Q: The target is the intracellular proteinase inhibitor from an unclassified Paenibacillus, or possibly one domain of it.

Target sequence: MTNMSSWILILVLLSLSEEEDKPSHYIASGGATVQQPFSINPEFVHIKLLMKNNSRHEVNVSLTHLDTSTVYFARTIAVGESLDWININEGFTQGMRTGDYLLQWSGGGYRVEGEVWGSAGSDPDTAPLSY

Starting binder: NNKNGYHEGESGIGYEYDGKTDIVTLSFKGQVLKELPGEEALTALQNNLAVLERVARKHPQLANEAIKQQIEDLREIIAELRELLQ

Here is the predicted structure of the unmutated complex.
């Protein structure tokens, strides 16, 4: 049994014509662990995530492909910092596996406060998200 | 006959619909996350619900009370939005 509150935000597939310049924006706020499931579709396997730590403590973030348990990253974001994760720049140049993913935030016993911006596209793109 | 709508679920997920502009504003705990035309917002919410339901079913260790509340809130908001867009 867990006593931690969890809050889930979903990265949603966007319409093809209107989503290329406007990333999805979600809040990661809750207890000591926040879990954000989302899906990657076969048409849009190139993703960008910008994760901002608004907590008063460092947070750990991880991205896991749920069906295979493959961990794409596990990183620490210091107070007041952001992590920009783009699959092309991280060596996954052929795109992400399709299916369901879990973006998980952990505050190490402290409340998580954060934000994530995300996009999924059909073409490889290395340009960072901006907000 | 343009109708407006508003709902904030217990999980914090909410929407506001302006029938004059056909814009849905999606929010979480009062913060605006995204503004979309009505049909696009409905599709996005339905896709989010499908992901949550699938994850909860395939990975029951992730199906905590927060996810269950989000599923309930999304179902209600989707139903309300469908009525508004007819």
């Amino acid at each position: 049994m867990t006593n931690m509150s969890s809050w889930i935000l979903i990265l949603v597939l966007l319409s093809l014509s209107e989503e290329e310049d406007k990333p999805s924006h979600y809040i990661a706020s809750g207890g000591a662990t926040v879990q954000q499931p989302f899906s990657i579709n076969p048409e849009f396997v190139h993703i960008k995530l910008l994760m901002k730590n608004n907590s008063r403590h460092e947070v750990n973030v991880s991205l896991t492909h749920l069906d295979t348990s493959t961990v794409y990253f596990a990183r620490t974001i210091a107070v007041g910092e952001s992590l920009d994760w783009i699959n092309i720049n991280e060596g996954f140049t052929q795109g992400m596996r399709t299916g369901d993913y879990l973006l998980q935030w952990s505050g190490g016993g402290y409340r998580v406060e954060g934000e994530v911006w995300g996009s999924a596209g059909s073409d490889p793109d290395t340009a960072p998200l901006s907000y | 006959n343009n109708k407006n709508g508003y709902h904030e679920g217990e999980s914090g997920i909410g929407y506001e619909y302006d029938g004059k502009t056909d814009i849905v504003t999606l929010s979480f705990k009062g913060q605006v996350l995204k503004e979309l035309p009505g049909e696009e917002a409905l599709t996005a919410l339905q896709n989010n619900l499908a992901v949550l339901e699938r994850v909860a079913r395939k990975h029951p260790q992730l199906a905590n009370e927060a996810i269950k509340q989000q599923i309930e809130d999304l179902r209600e908001i989707i139903a309300e939005l469908r009525e508004l867009l007819q």

All structures and changes in binding here are computed predictions, not measurements.

In the first trial, would swapping F28K and E40M into the binder be a gain or a loss for binding?

A: A predicted loss. Binder F28 rests against target W7 and I27. Lysine keeps W7 and hydrogen-bonds to the backbone of target I8, but both it and binder L33 lose I27, while M40 only grazes target L16. Uncovering the hydrophobic I27 may be the cost. The starting design remains the baseline.

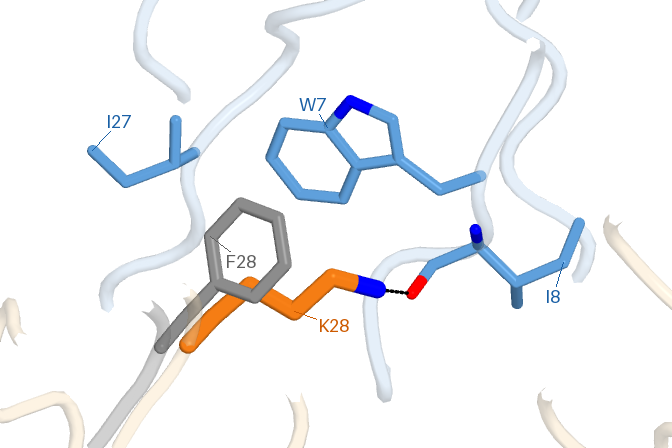
Binder swap F28K, with the old side chain gray, the new one orange, and target W7, I8 and I27 blue. Only one of the repeated predictions is pictured each time, with dashes for its possible hydrogen bonds; the text counts only contacts that most of the models share.

Q: If L26F, Q31R, L45T and V51T were made, would binding suffer?

A: No, it is predicted to improve. On the binder's strands, F26 gains packing against target L13, and R31 trades a faint touch on target I27 for a salt bridge with target E115. In the first helix, T51 gives up valine's contact with target P37 but keeps F38, and its hydroxyl hydrogen-bonds to S39. Position 45 has no steady contact either way. No single swap can take the credit, and all four enter the baseline.

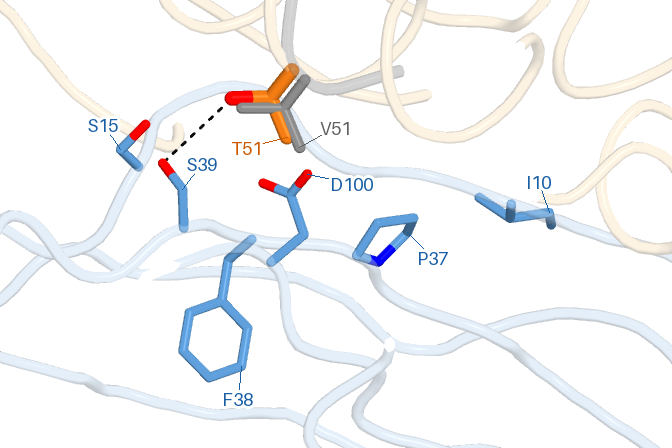
V51T with target I10, S15, P37, F38, S39 and D100.

Q: Do L52A and L74F give the target a stronger partner than the baseline?

A: No, a weaker one in the model. Binder L52 lies against target L11, which alanine no longer reaches. Position 74 has no steady target contact with either side chain. The lost hydrophobic bulk at 52 is a plausible cause, and neither swap is kept.

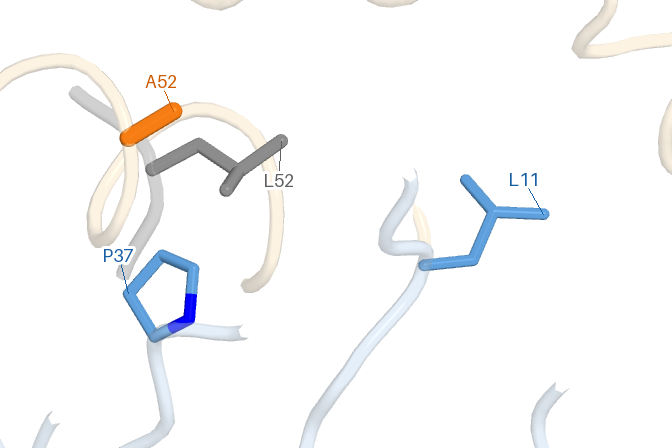
L52A with target L11 and P37.

Q: Assess whether L52F and Q70N damage binding.

A: They don't; predicted binding improves. Binder position 52 moves from target L11 to P37, and proline is a good partner for an aromatic ring. In the binder's second helix, Q70 packs against target I10 and L11 and hydrogen-bonds to the L11 backbone, whereas the shorter N70 only brushes I8, L9 and I10. Binder I13 also picks up target I10. The new packing may outweigh the lost bond. Both swaps join the baseline.

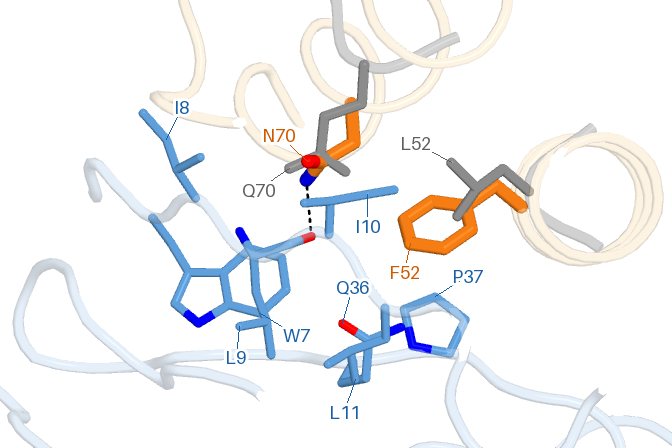
Q70N and L52F with target W7, I8, L9, I10, L11, Q36 and P37.

Q: Would N48L with F52Y be a gain or a loss?

A: A computed loss. Binder N48 hydrogen-bonds to the backbone of target L11, which a leucine side chain cannot do, and L48 finds no steady contact. Y52 still sits on target P37, but binder L74 loses target I10. The missing hydrogen bond could explain it, though the tyrosine may contribute. The baseline stands.

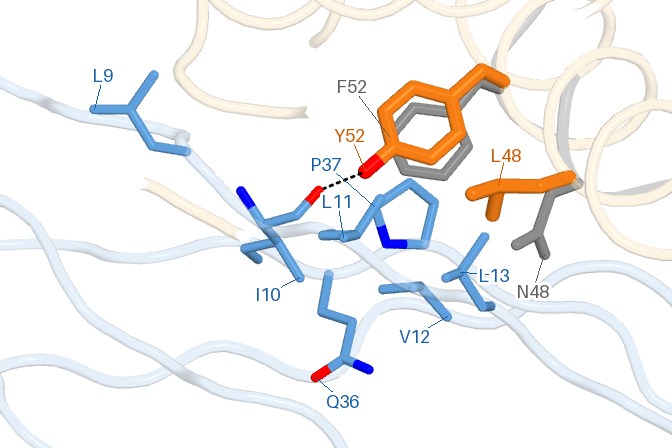
F52Y and N48L with target L9, I10, L11, V12, L13, Q36 and P37.

Q: With R54N and H59Q, would binding suffer?

A: Yes, heavily by the prediction, and no reliable pose emerges. In the baseline, binder R54 forms a salt bridge with target D100 and a hydrogen bond to S39, while binder H59 leans on target L66. Asparagine has neither arginine's charge nor its reach, and glutamine lacks the ring. These are likely costs, but the new contacts are unknown. Both swaps are dropped.

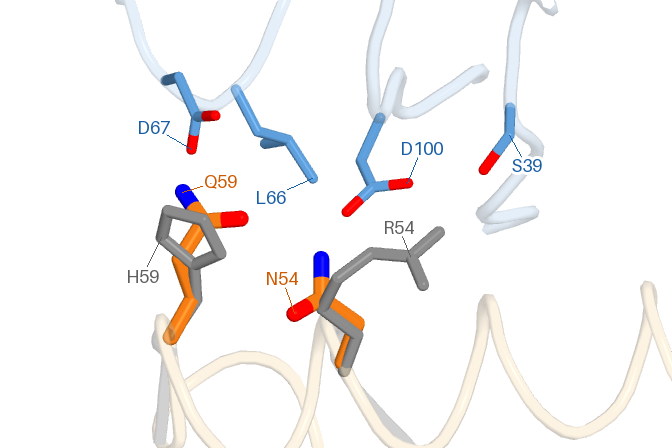
R54N and H59Q, laid onto the earlier design's pose, with target S39, L66, D67 and D100.

Q: Do K34R and N64T make a stronger partner?

A: Yes, the model expects a stronger one. Binder K34, on the fourth strand, touches target L16, pairs with E20 and hydrogen-bonds to S24. Arginine keeps only the S24 bond and adds packing against that serine. In a binder loop, T64 loses asparagine's hydrogen bond to target Q35 and merely skims it. These contacts don't explain the gain, but both swaps are carried forward.

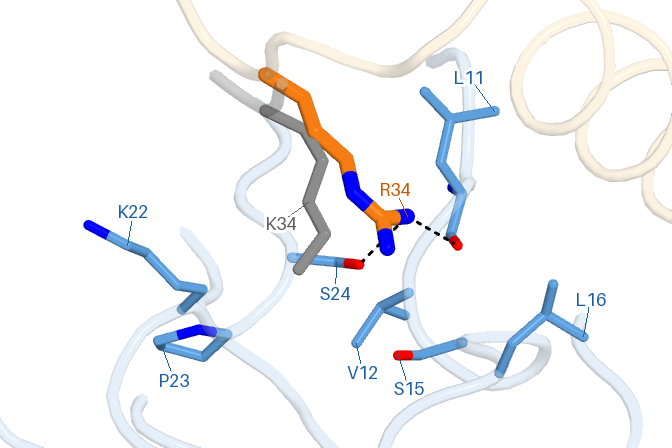
K34R with target L11, V12, S15, L16, K22, P23 and S24.

Q: Assess whether K68E and N70Q damage binding.

A: They do; modelled binding suffers. In this baseline, binder N70 packs against target W7 and hydrogen-bonds to the I8 backbone. The longer glutamine engages target I10 instead, and the pose shifts. Binder F28 gains target L9 and L11, and binder R31 gains target I27, but binder T51 and I67 both leave target P37. Position 68 makes no steady contact, so suspicion falls on the glutamine. The baseline is unchanged.

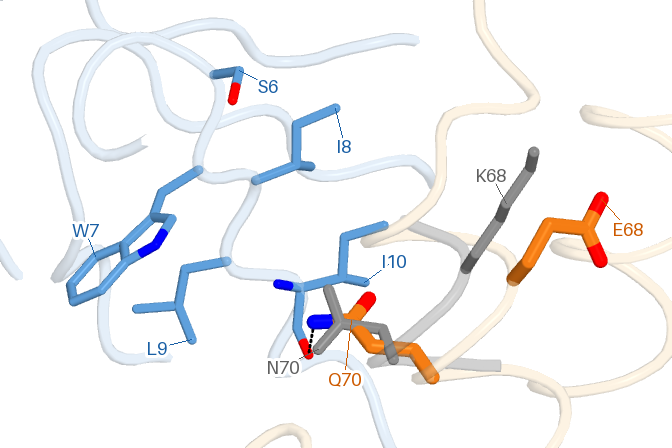
N70Q and K68E with target S6, W7, I8, L9 and I10.

Q: Would V55M and Q69Y be a gain or a loss?

A: A large predicted loss. Binder V55 nestles among target P37, L66 and D100. Methionine trades L66 for F38, and the binder repositions: its H59 gains target D100, but its T51 loses target P37, F38 and the S39 hydrogen bond. Position 69 has no steady contact before or after. The site at 55 may be too tight for a longer side chain, and the pair is discarded.

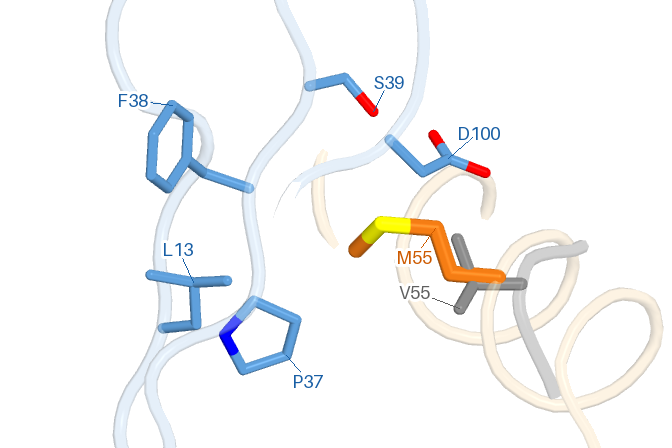
V55M, with the old binder laid onto the new pose, and target L13, P37, F38, S39 and D100.

Q: If L33Q, F52Y, R54Q and K58R were made, would binding suffer?

A: Yes, predicted binding falls sharply, with no trustworthy pose. In the baseline, binder L33 covers target H25 and I27, binder F52 meets target P37, and binder R54 and K58 form salt bridges with target D100 and D67. The glutamines remove a hydrophobic side chain and a charge, which seems more disruptive than the other two conservative swaps, though the effects can't be separated. None is kept.

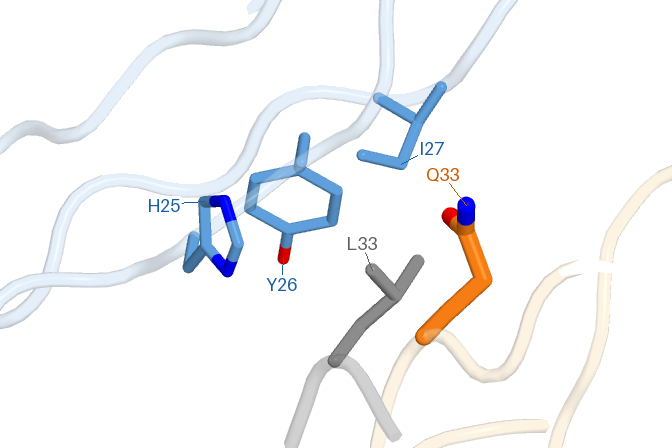
L33Q with target H25, Y26 and I27.

Q: Do H7R and N70Q give the target a stronger partner?

A: No, a weaker one is predicted. Binder position 7 has no steady contact in either form. Q70 again abandons target W7 and I8 to hydrogen-bond with the I10 backbone. As the pose moves, binder L33 gains target Y26, and binder K29 escapes the like charge of target R111, but binder T51 and I67 again lose target P37. The baseline holds.

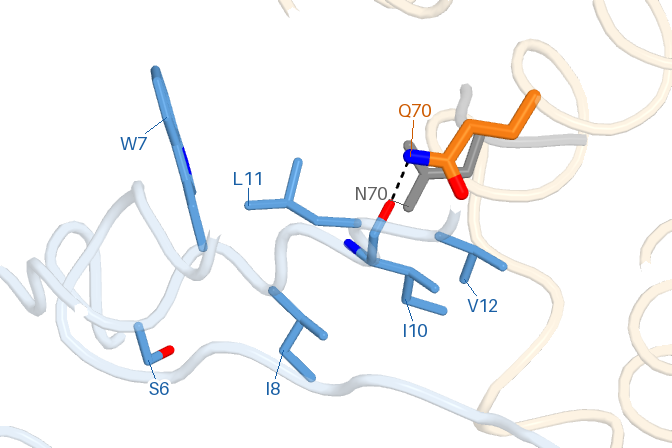
N70Q with target S6, W7, I8, I10, L11 and V12.

Q: Assess whether S11A, R31H, F52W and A66Y damage binding.

A: They do, severely in the model. Binder position 11 loses target W7, and position 31 loses its salt bridge to target E115. W52 leaves target P37 for L11, V12 and L13, while Y66 leaves target W7 for I10. In the altered pose, binder T51 also loses target P37, and binder L62 loses target L66. The larger rings may displace the binder, but the lost charge could matter too. All four are set aside.

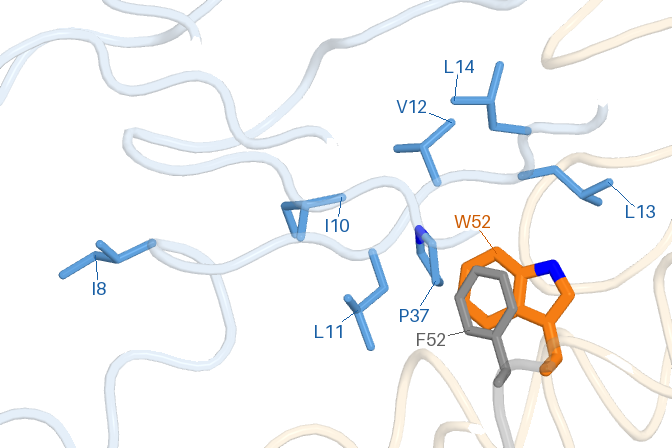
F52W with target I8, I10, L11, V12, L13, L14 and P37.

Q: Would E39R and N70Q be a gain or a loss?

A: A loss, as computed. Binder position 39 has no steady contact with either charge. Q70 loses asparagine's bond to the target I8 backbone and only grazes W7, L9 and L11, and the pose shifts. Glutamine has now fared worse alongside three different swaps that make no steady contact, suggesting that asparagine's shorter reach suits this spot. The baseline keeps E39 and N70.

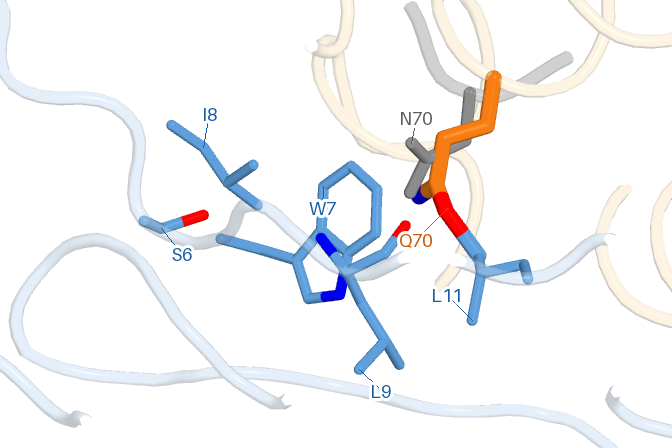
N70Q with target S6, W7, I8, L9 and L11.

Q: If A44T and V55N were made, would binding suffer?

A: Yes, the predicted drop is large, and the binder can't be placed with confidence. Binder A44 only brushes target L11, whereas V55 fits against target P37, L66 and D100. Asparagine is close to valine in size but polar, so it probably suits the proline and leucine poorly. The threonine's share is unknown, and neither swap stays.

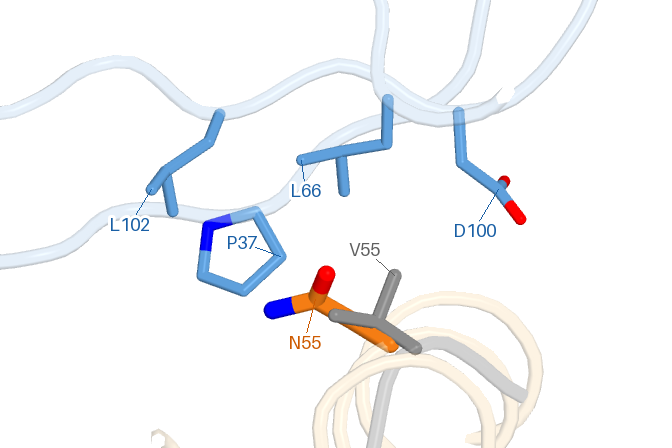
V55N, laid onto the earlier design's pose, with target P37, L66, D100 and L102.

Q: Do L33Y, A44D, N47S and A66F make a stronger partner?

A: No, a far weaker one in the prediction. Y33 keeps target I27 but exchanges H25 for Y26, D44 skims target Y26 instead of L11, and S47 loses asparagine's contact with target L14. F66 leaves target W7 to spread over S5, S6, I8 and I10. The pose changes, taking binder F28 off target I27 and binder V55 off target P37. Added bulk may be pulling the binder from its seat. The baseline remains.

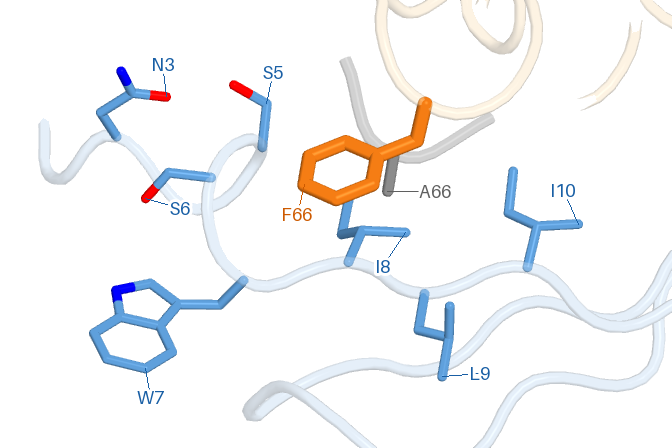
A66F with target N3, S5, S6, W7, I8, L9 and I10.

Q: Assess whether L33E, K58E, L62I and L74F damage binding.

A: They do; predicted binding suffers greatly, and no dependable pose is found. On the baseline's geometry, E33 would put a charge against target H25 and the hydrophobic I27, and E58 would turn the salt bridge with target D67 into repulsion. I62 reshapes a side chain that packs against target L66 and L102, while position 74 has no steady contact to lose. The acids are the likeliest causes, and the set is dropped.

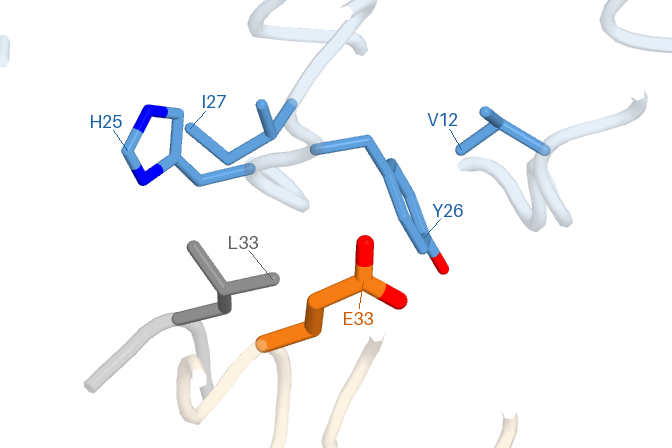
L33E with target V12, H25, Y26 and I27.

Q: Would V55F and A66D be a gain or a loss?

A: A large loss in the model. F55 keeps target P37 and L66 and trades D100 for Q35 and L102, while D66 moves from target W7 to I8. In the shifted pose, binder I13, K58 and L62 gain target I27, D100 and Q35 respectively, but binder T51 loses target F38 and S39. As with methionine, extra bulk at 55 may pry the helix out of place. Neither swap is kept.

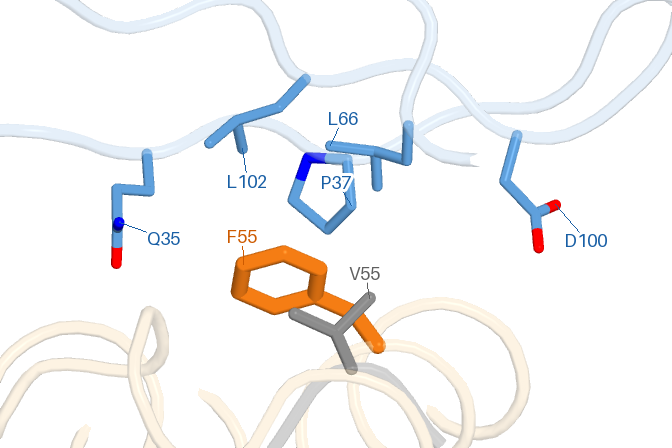
V55F with target Q35, P37, L66, D100 and L102.

Q: Which design comes out best?

A: The baseline from trial 7, carrying L26F, Q31R, K34R, L45T, V51T, L52F, N64T and Q70N. It has a confidently modelled interface and is predicted to bind far better than the start.

Final binder: NNKNGYHEGESGIGYEYDGKTDIVTFSFKGRVLRELPGEEALTATQNNLATFERVARKHPQLATEAIKQNIEDLREIIAELRELLQ

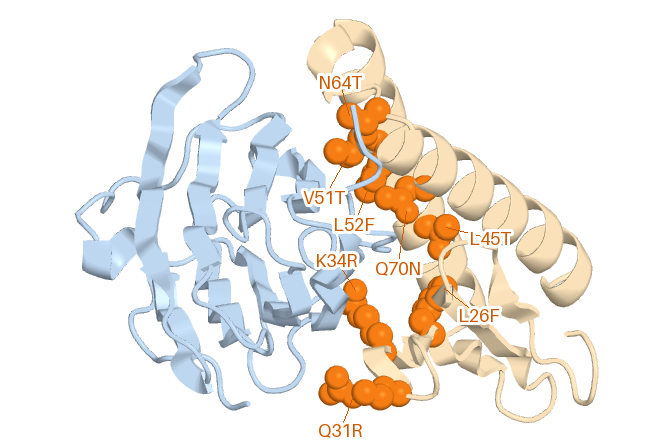
The whole final complex, with the target pale blue, the binder pale orange, and side chains that differ from the start as orange spheres.

Q: What does this target want from a binder?

A: Every trial combines swaps, so preferences at single positions are inferences. The predictions favor a snug hydrophobic fit around target P37, from binder T51, F52, V55 and I67. Position 55 appears to need a compact nonpolar side chain, 52 a phenylalanine-sized one, and 51 a small one whose hydroxyl can bond to target S39. Nearby, binder H59 and L62 cover target L66.

They also favor positive side chains at binder 31, 54 and 58, facing target E115, D100 and D67, hydrophobic ones at 28 and 33 over target I27, and arginine at 34 beside target S24. Along the target's N-terminal loop, they favor a small A66 against W7, a short amide at 70 for the I8 backbone, and asparagines at 47 and 48 near L14 and L11.

The changes to avoid are those that accompany weaker predicted binding: bulk or polarity at binder 55, rings or an acid at 66, glutamine back at 70, polar replacements at 28 or 33, and loss of those positive charges. New contacts do not seem to pay when they pull the binder's first helix away from target P37, F38 and S39.